Engineer: What surface does this 63-residue minibinder cover on its target, the tRNA(adenine(34)) deaminase from Dikarya?

Target: MIEPSISREEMEQHEKYMGEALAMAELAISNDETPVGCVFVHNGEIIGRGMNDTNRSLNGTRHAEFVAIEAILRDHPLEIFQETDLYVTVEPCIMCASGLRQYGIRSVYFGCANDRFGGTGGVLNIHSDFNLDPPYFVQGGIFREEAIMLLRKFYIQENEKAPEPRPKKNRELKTEIAPSETGKQHP

Starting binder: QLIFSDSPIEILFEVAEKYAKKLLKKNGSDDEDEILLEVFEAMVDKDQAEYYFKEFKKYLKRR

Analyst: It covers a largely hydrophobic patch of helices and loops. Binder helix 1 lies across target F66, I94, M95 and L124, helix 2 meets target H63 and F117, and helix 3 reaches the target loop from L58 to T61. The structures and binding effects described here are computed predictions, however plausible, and none is measured.

Engineer: The first step is I9F, in helix 1, where the isoleucine only grazes target T61. What happens?

Analyst: It is inferior to the start by the score and is dropped. The model cannot place the binder reliably, so contacts offer no explanation.

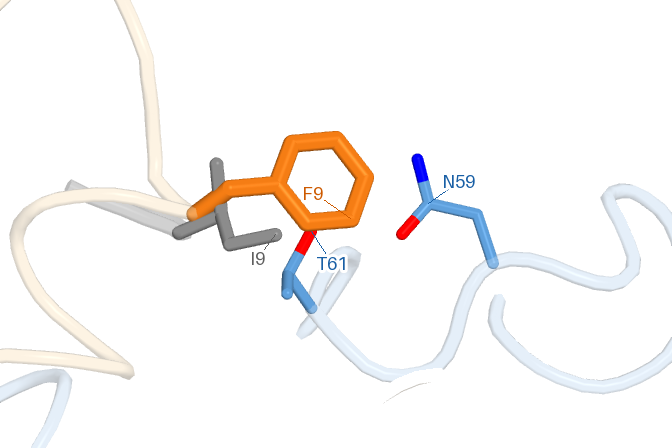
I9F near target N59 and T61, with the old side chain gray, the new one orange and target residues blue. The close-ups each come from a single predicted structure, whose polar contacts are dashed; the description keeps to bonds found in a majority of the models.

Engineer: Binder Q48, in helix 3, touches target N59 and hydrogen-bonds to the backbone of L58 and G60. How does Q48M fare?

Analyst: Binding is about as likely, by the model, so glutamine stays. Methionine rests against target L58, and that nonpolar contact may offset the lost hydrogen bonds.

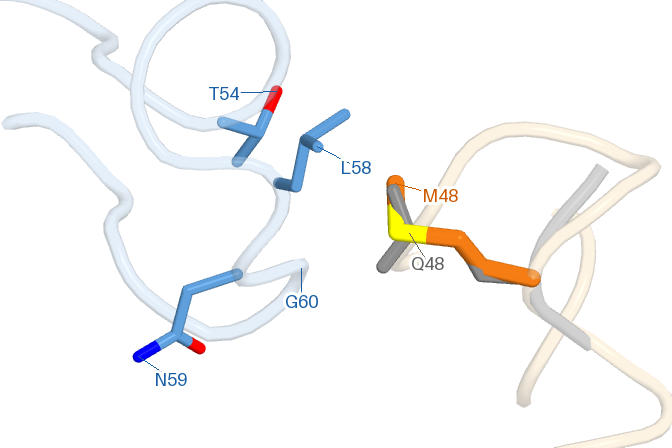
Q48M near target L58, N59 and G60, with the old binder overlaid on the new pose.

Engineer: What about K22Y, in helix 1, where lysine lies against target L124?

Analyst: By the score it is inferior, and lysine remains. No dependable pose emerges. Perhaps a rigid ring fits there less easily than a flexible chain.

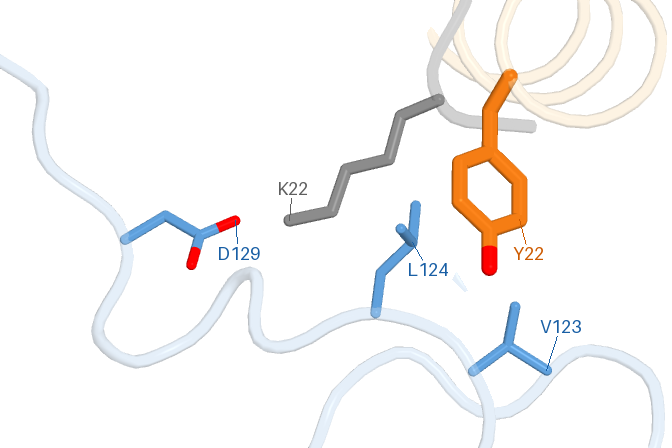
K22Y beside target V123, L124 and D129.

Engineer: Binder V15, also in helix 1, contacts target I94. What does V15I do?

Analyst: It makes the design far less likely to bind, by the model, and is discarded. The binder's placement becomes uncertain. Isoleucine adds just one carbon, which suggests little spare room here.

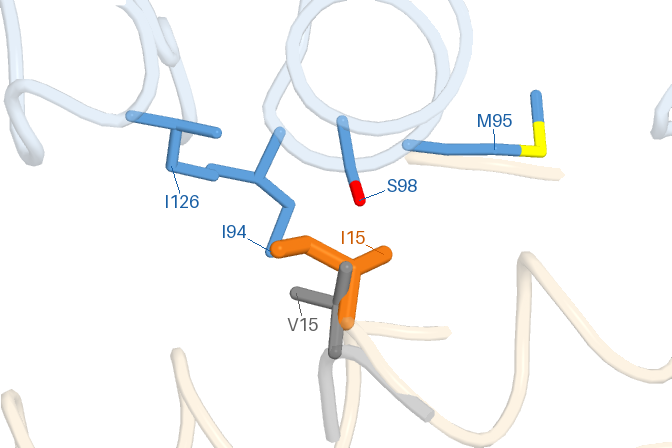
V15I overlaid on the earlier pose, near target I94, M95, S98 and I126.

Engineer: In helix 2, binder A42 sits against target R116 and F117. And with A42N?

Analyst: The two are about level by the score, so the start remains the running best. Asparagine retains only target F117, while binder M43 gains target I94. The site seems to tolerate a small polar group.

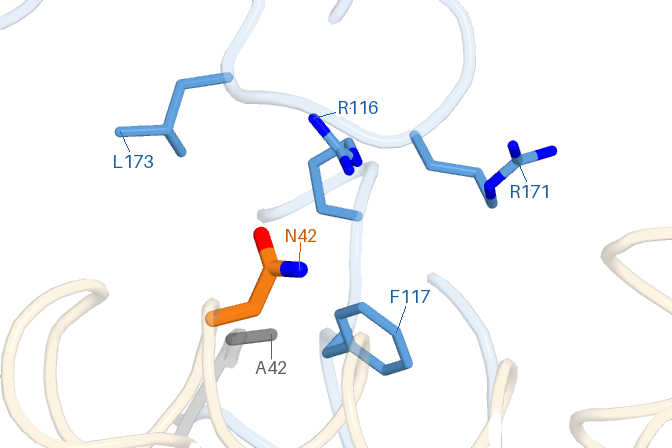
A42N near target R116, F117, R171 and L173.

Engineer: S5P changes a loop serine with no lasting target contact. What is the result?

Analyst: It is superior by the score and becomes the running best. Proline nestles against target L78, Q102 and Y103, and neighbouring binder D6 hydrogen-bonds to target Q102 through backbone and side chain. Binder M43 gains target I94, while binder Q48 loses its bond to target L58. The ring probably supplies nonpolar surface while holding the loop in a useful shape.

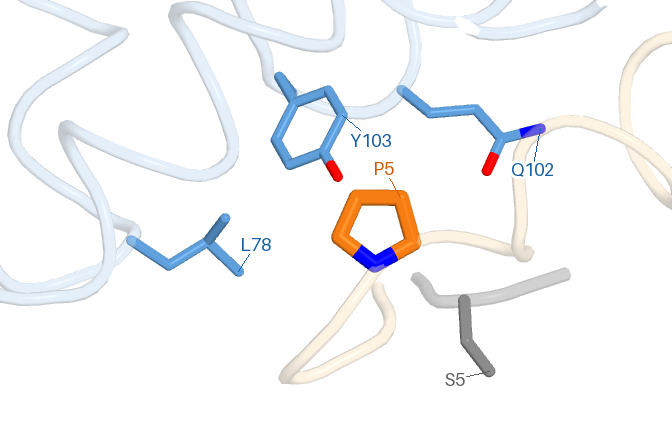
S5P near target L78, Q102 and Y103, with the old binder overlaid on the new pose.

Engineer: With P5 carried forward, what of D47Y? That helix 3 aspartate has no regular partner on the target.

Analyst: The design is about equally likely to bind, by the model, and the substitution is not kept. Tyrosine finds no partner either, although the pose moves and binder Y19 trades target I126 for F117 and V123.

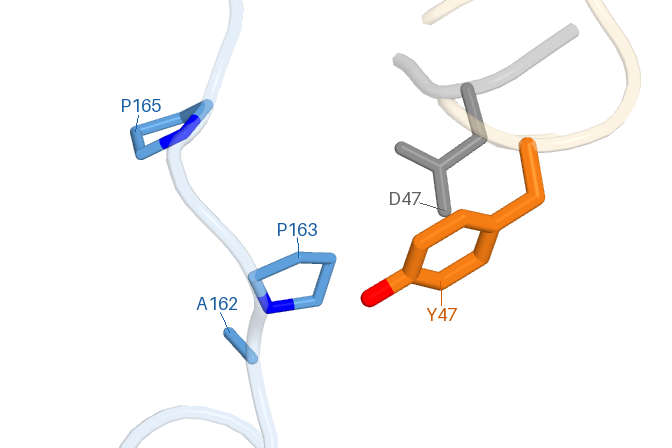
D47Y with target A162, P163 and P165.

Engineer: P5W replaces the loop proline touching target L78, Q102 and Y103. How does it compare?

Analyst: Tryptophan is inferior by the score, so proline stays. It makes no stable target contact, and binder D6 loses its hydrogen bonds to target Q102. Hydrophobic bulk apparently cannot replace proline's shape.

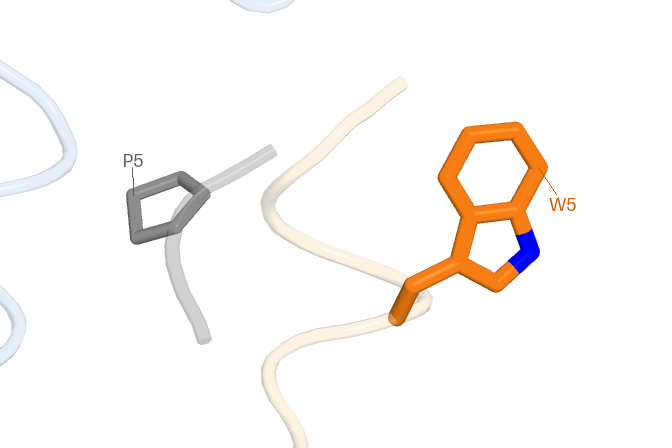
P5W, with the old binder overlaid on the new pose and no target residue close enough to draw.

Engineer: Binder P8, in helix 1, rests on target T61 and F66. What follows from P8R?

Analyst: Binding becomes much less likely, by the model, and P8 is retained. There is no trustworthy pose, but a long, charged side chain plausibly suits this spot against an aromatic ring poorly.

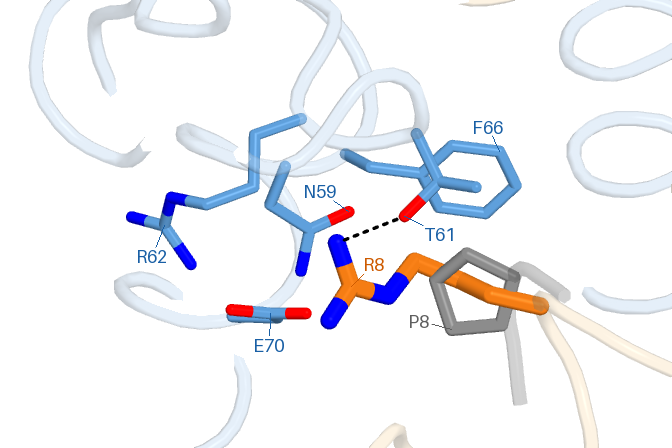
P8R near target T61, R62, F66 and E70.

Engineer: And E50W, at a helix 3 glutamate without persistent target contact?

Analyst: It is roughly tied by the score and is left out. Tryptophan does not engage the target either. The binder shifts, its M43 leaving target C93 and its Q48 losing the bond to target G60, at no evident net cost.

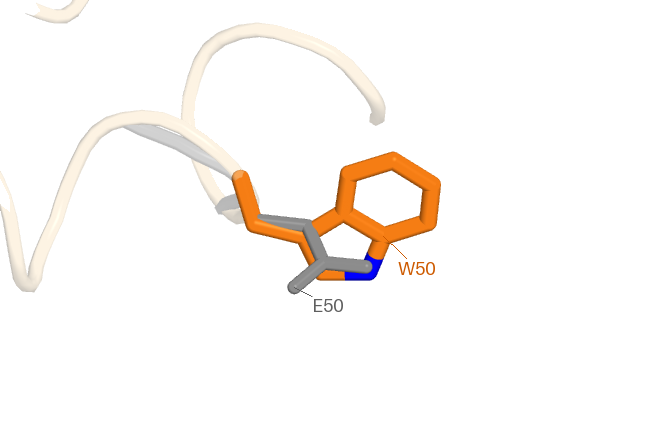
E50W, with the old binder overlaid on the new pose and no target residue close enough to draw.

Engineer: What if the loop proline against target L78, Q102 and Y103 becomes glutamine, P5Q?

Analyst: That design is less likely to bind, by the model, and is set aside. Glutamine keeps only target L78, and binder D6 loses its backbone hydrogen bond to target Q102. As with serine and tryptophan, the loop probably lacks the restraint that positions D6.

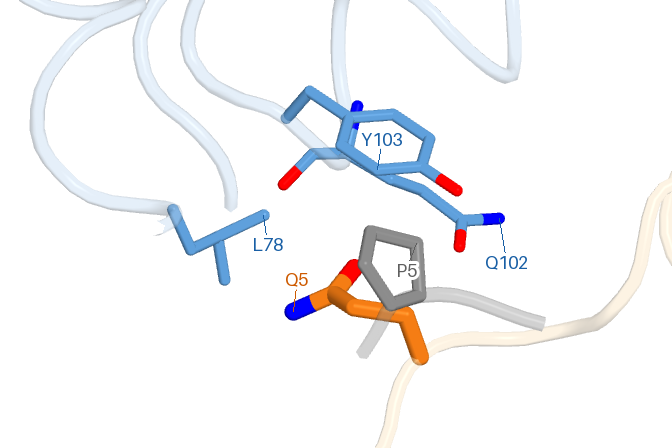
P5Q beside target L78, Q102 and Y103.

Engineer: Binder M43, in helix 2, touches target C93, I94, M95 and F117, with a backbone hydrogen bond to H63. How about M43R?

Analyst: It is far inferior by the score, so methionine stays. The model settles on no reliable arrangement. Burying a charge among those nonpolar side chains is the likely problem.

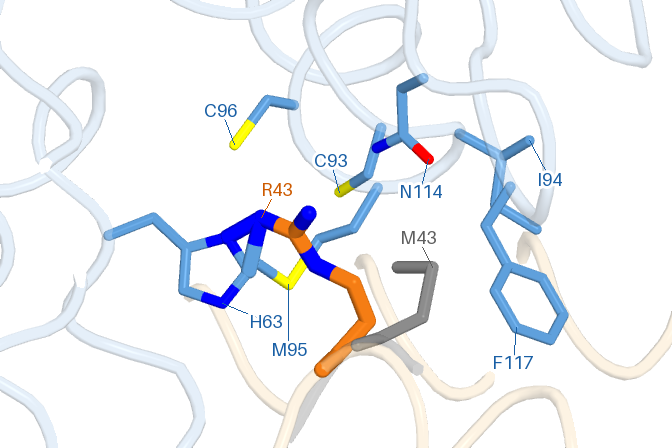
M43R among target H63, C93, I94, M95 and F117.

Engineer: F53L alters a helix 3 phenylalanine that makes no consistent target contact. Does it matter?

Analyst: By the model, the likelihood of binding hardly changes, and F53 stays. Leucine also remains off the interface. As the pose adjusts, binder K18 forms a salt bridge with target D129, and binder Y19 exchanges target I126 for F117 and V123. Binder A42 and M43 lose target R116 and C93, respectively.

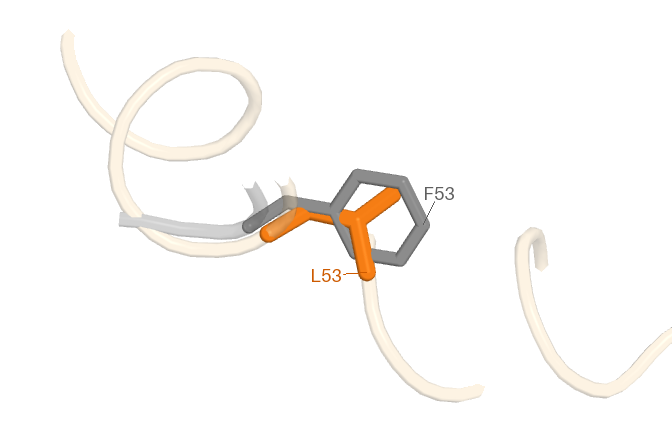
F53L, with the old binder overlaid on the new pose and no target residue close enough to draw.

Engineer: Binder D45, in the loop between helices 2 and 3, just brushes target N55. What does D45P give?

Analyst: A design more likely to bind, by the model, which becomes the running best. Proline sits against target T54. Binder K18 bridges to target D129, binder Y19 moves from target I126 to F117 and V123, and binder M43 leaves target C93. Those shifts also accompany F53L without benefit, so the gain more plausibly comes from proline's own contact or a stiffer turn.

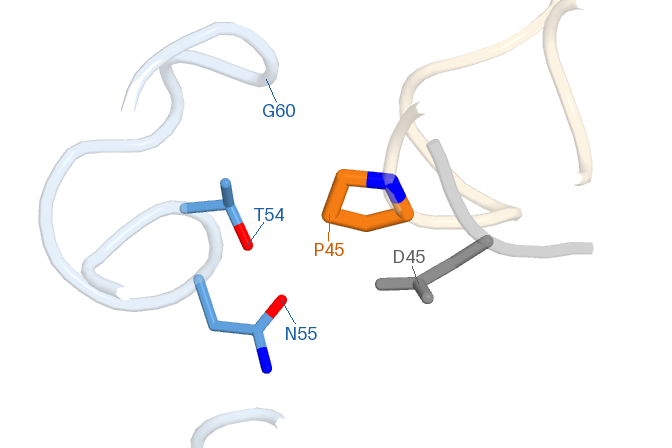
D45P near target T54, N55 and G60.

Engineer: With both new prolines in place, what about L12I, where the helix 1 leucine meets target M95?

Analyst: By the score it is inferior by a wide margin, and leucine is kept. Isoleucine touches target T61 and M95, but the binder moves and its P5 loses target L78, Q102 and Y103. New contacts from binder I11, E14 and P45 to target G99, Q102 and G60, respectively, do not compensate. Branching nearer the backbone may reseat the helix and pull the loop away.

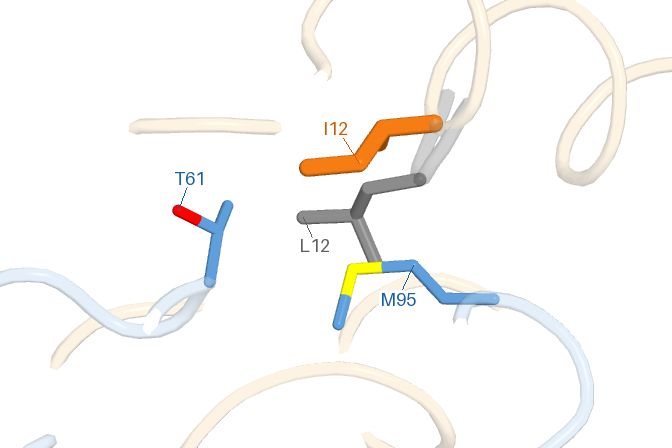
L12I beside target T61 and M95.

Engineer: Which design is best overall?

Analyst: S5P+D45P, which is far superior to the start by the score and has a confidently predicted interface.

Final binder: QLIFPDSPIEILFEVAEKYAKKLLKKNGSDDEDEILLEVFEAMVPKDQAEYYFKEFKKYLKRR

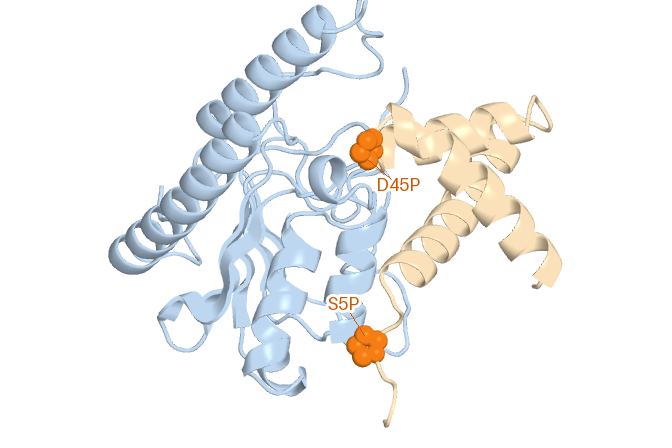
The final complex, with the target pale blue, the binder pale orange and the S5P+D45P side chains as orange spheres.

Engineer: So what does this target want from a binder?

Analyst: The predictions favor a closely fitted nonpolar core: binder I11, L12, V15 and M43 around target I94 and M95, compact P8 against target F66, and binder Y19, V39 and A42 around target F117. In the binder's loops they favor proline at 5, against target L78, Q102 and Y103, and at 45, against target T54. Polar contacts complete the modelled interface, with binder D6, K18 and E38 pairing with target Q102, D129 and R171, though no substitution tests those individually.

They disfavor arginine at binder positions 8 and 43, the aromatic replacements tried at 5, 9 and 22, glutamine at 5, and even the conservative change to isoleucine at 12 or 15. New side chains at 47, 50 and 53, off the interface, bring no predicted gain.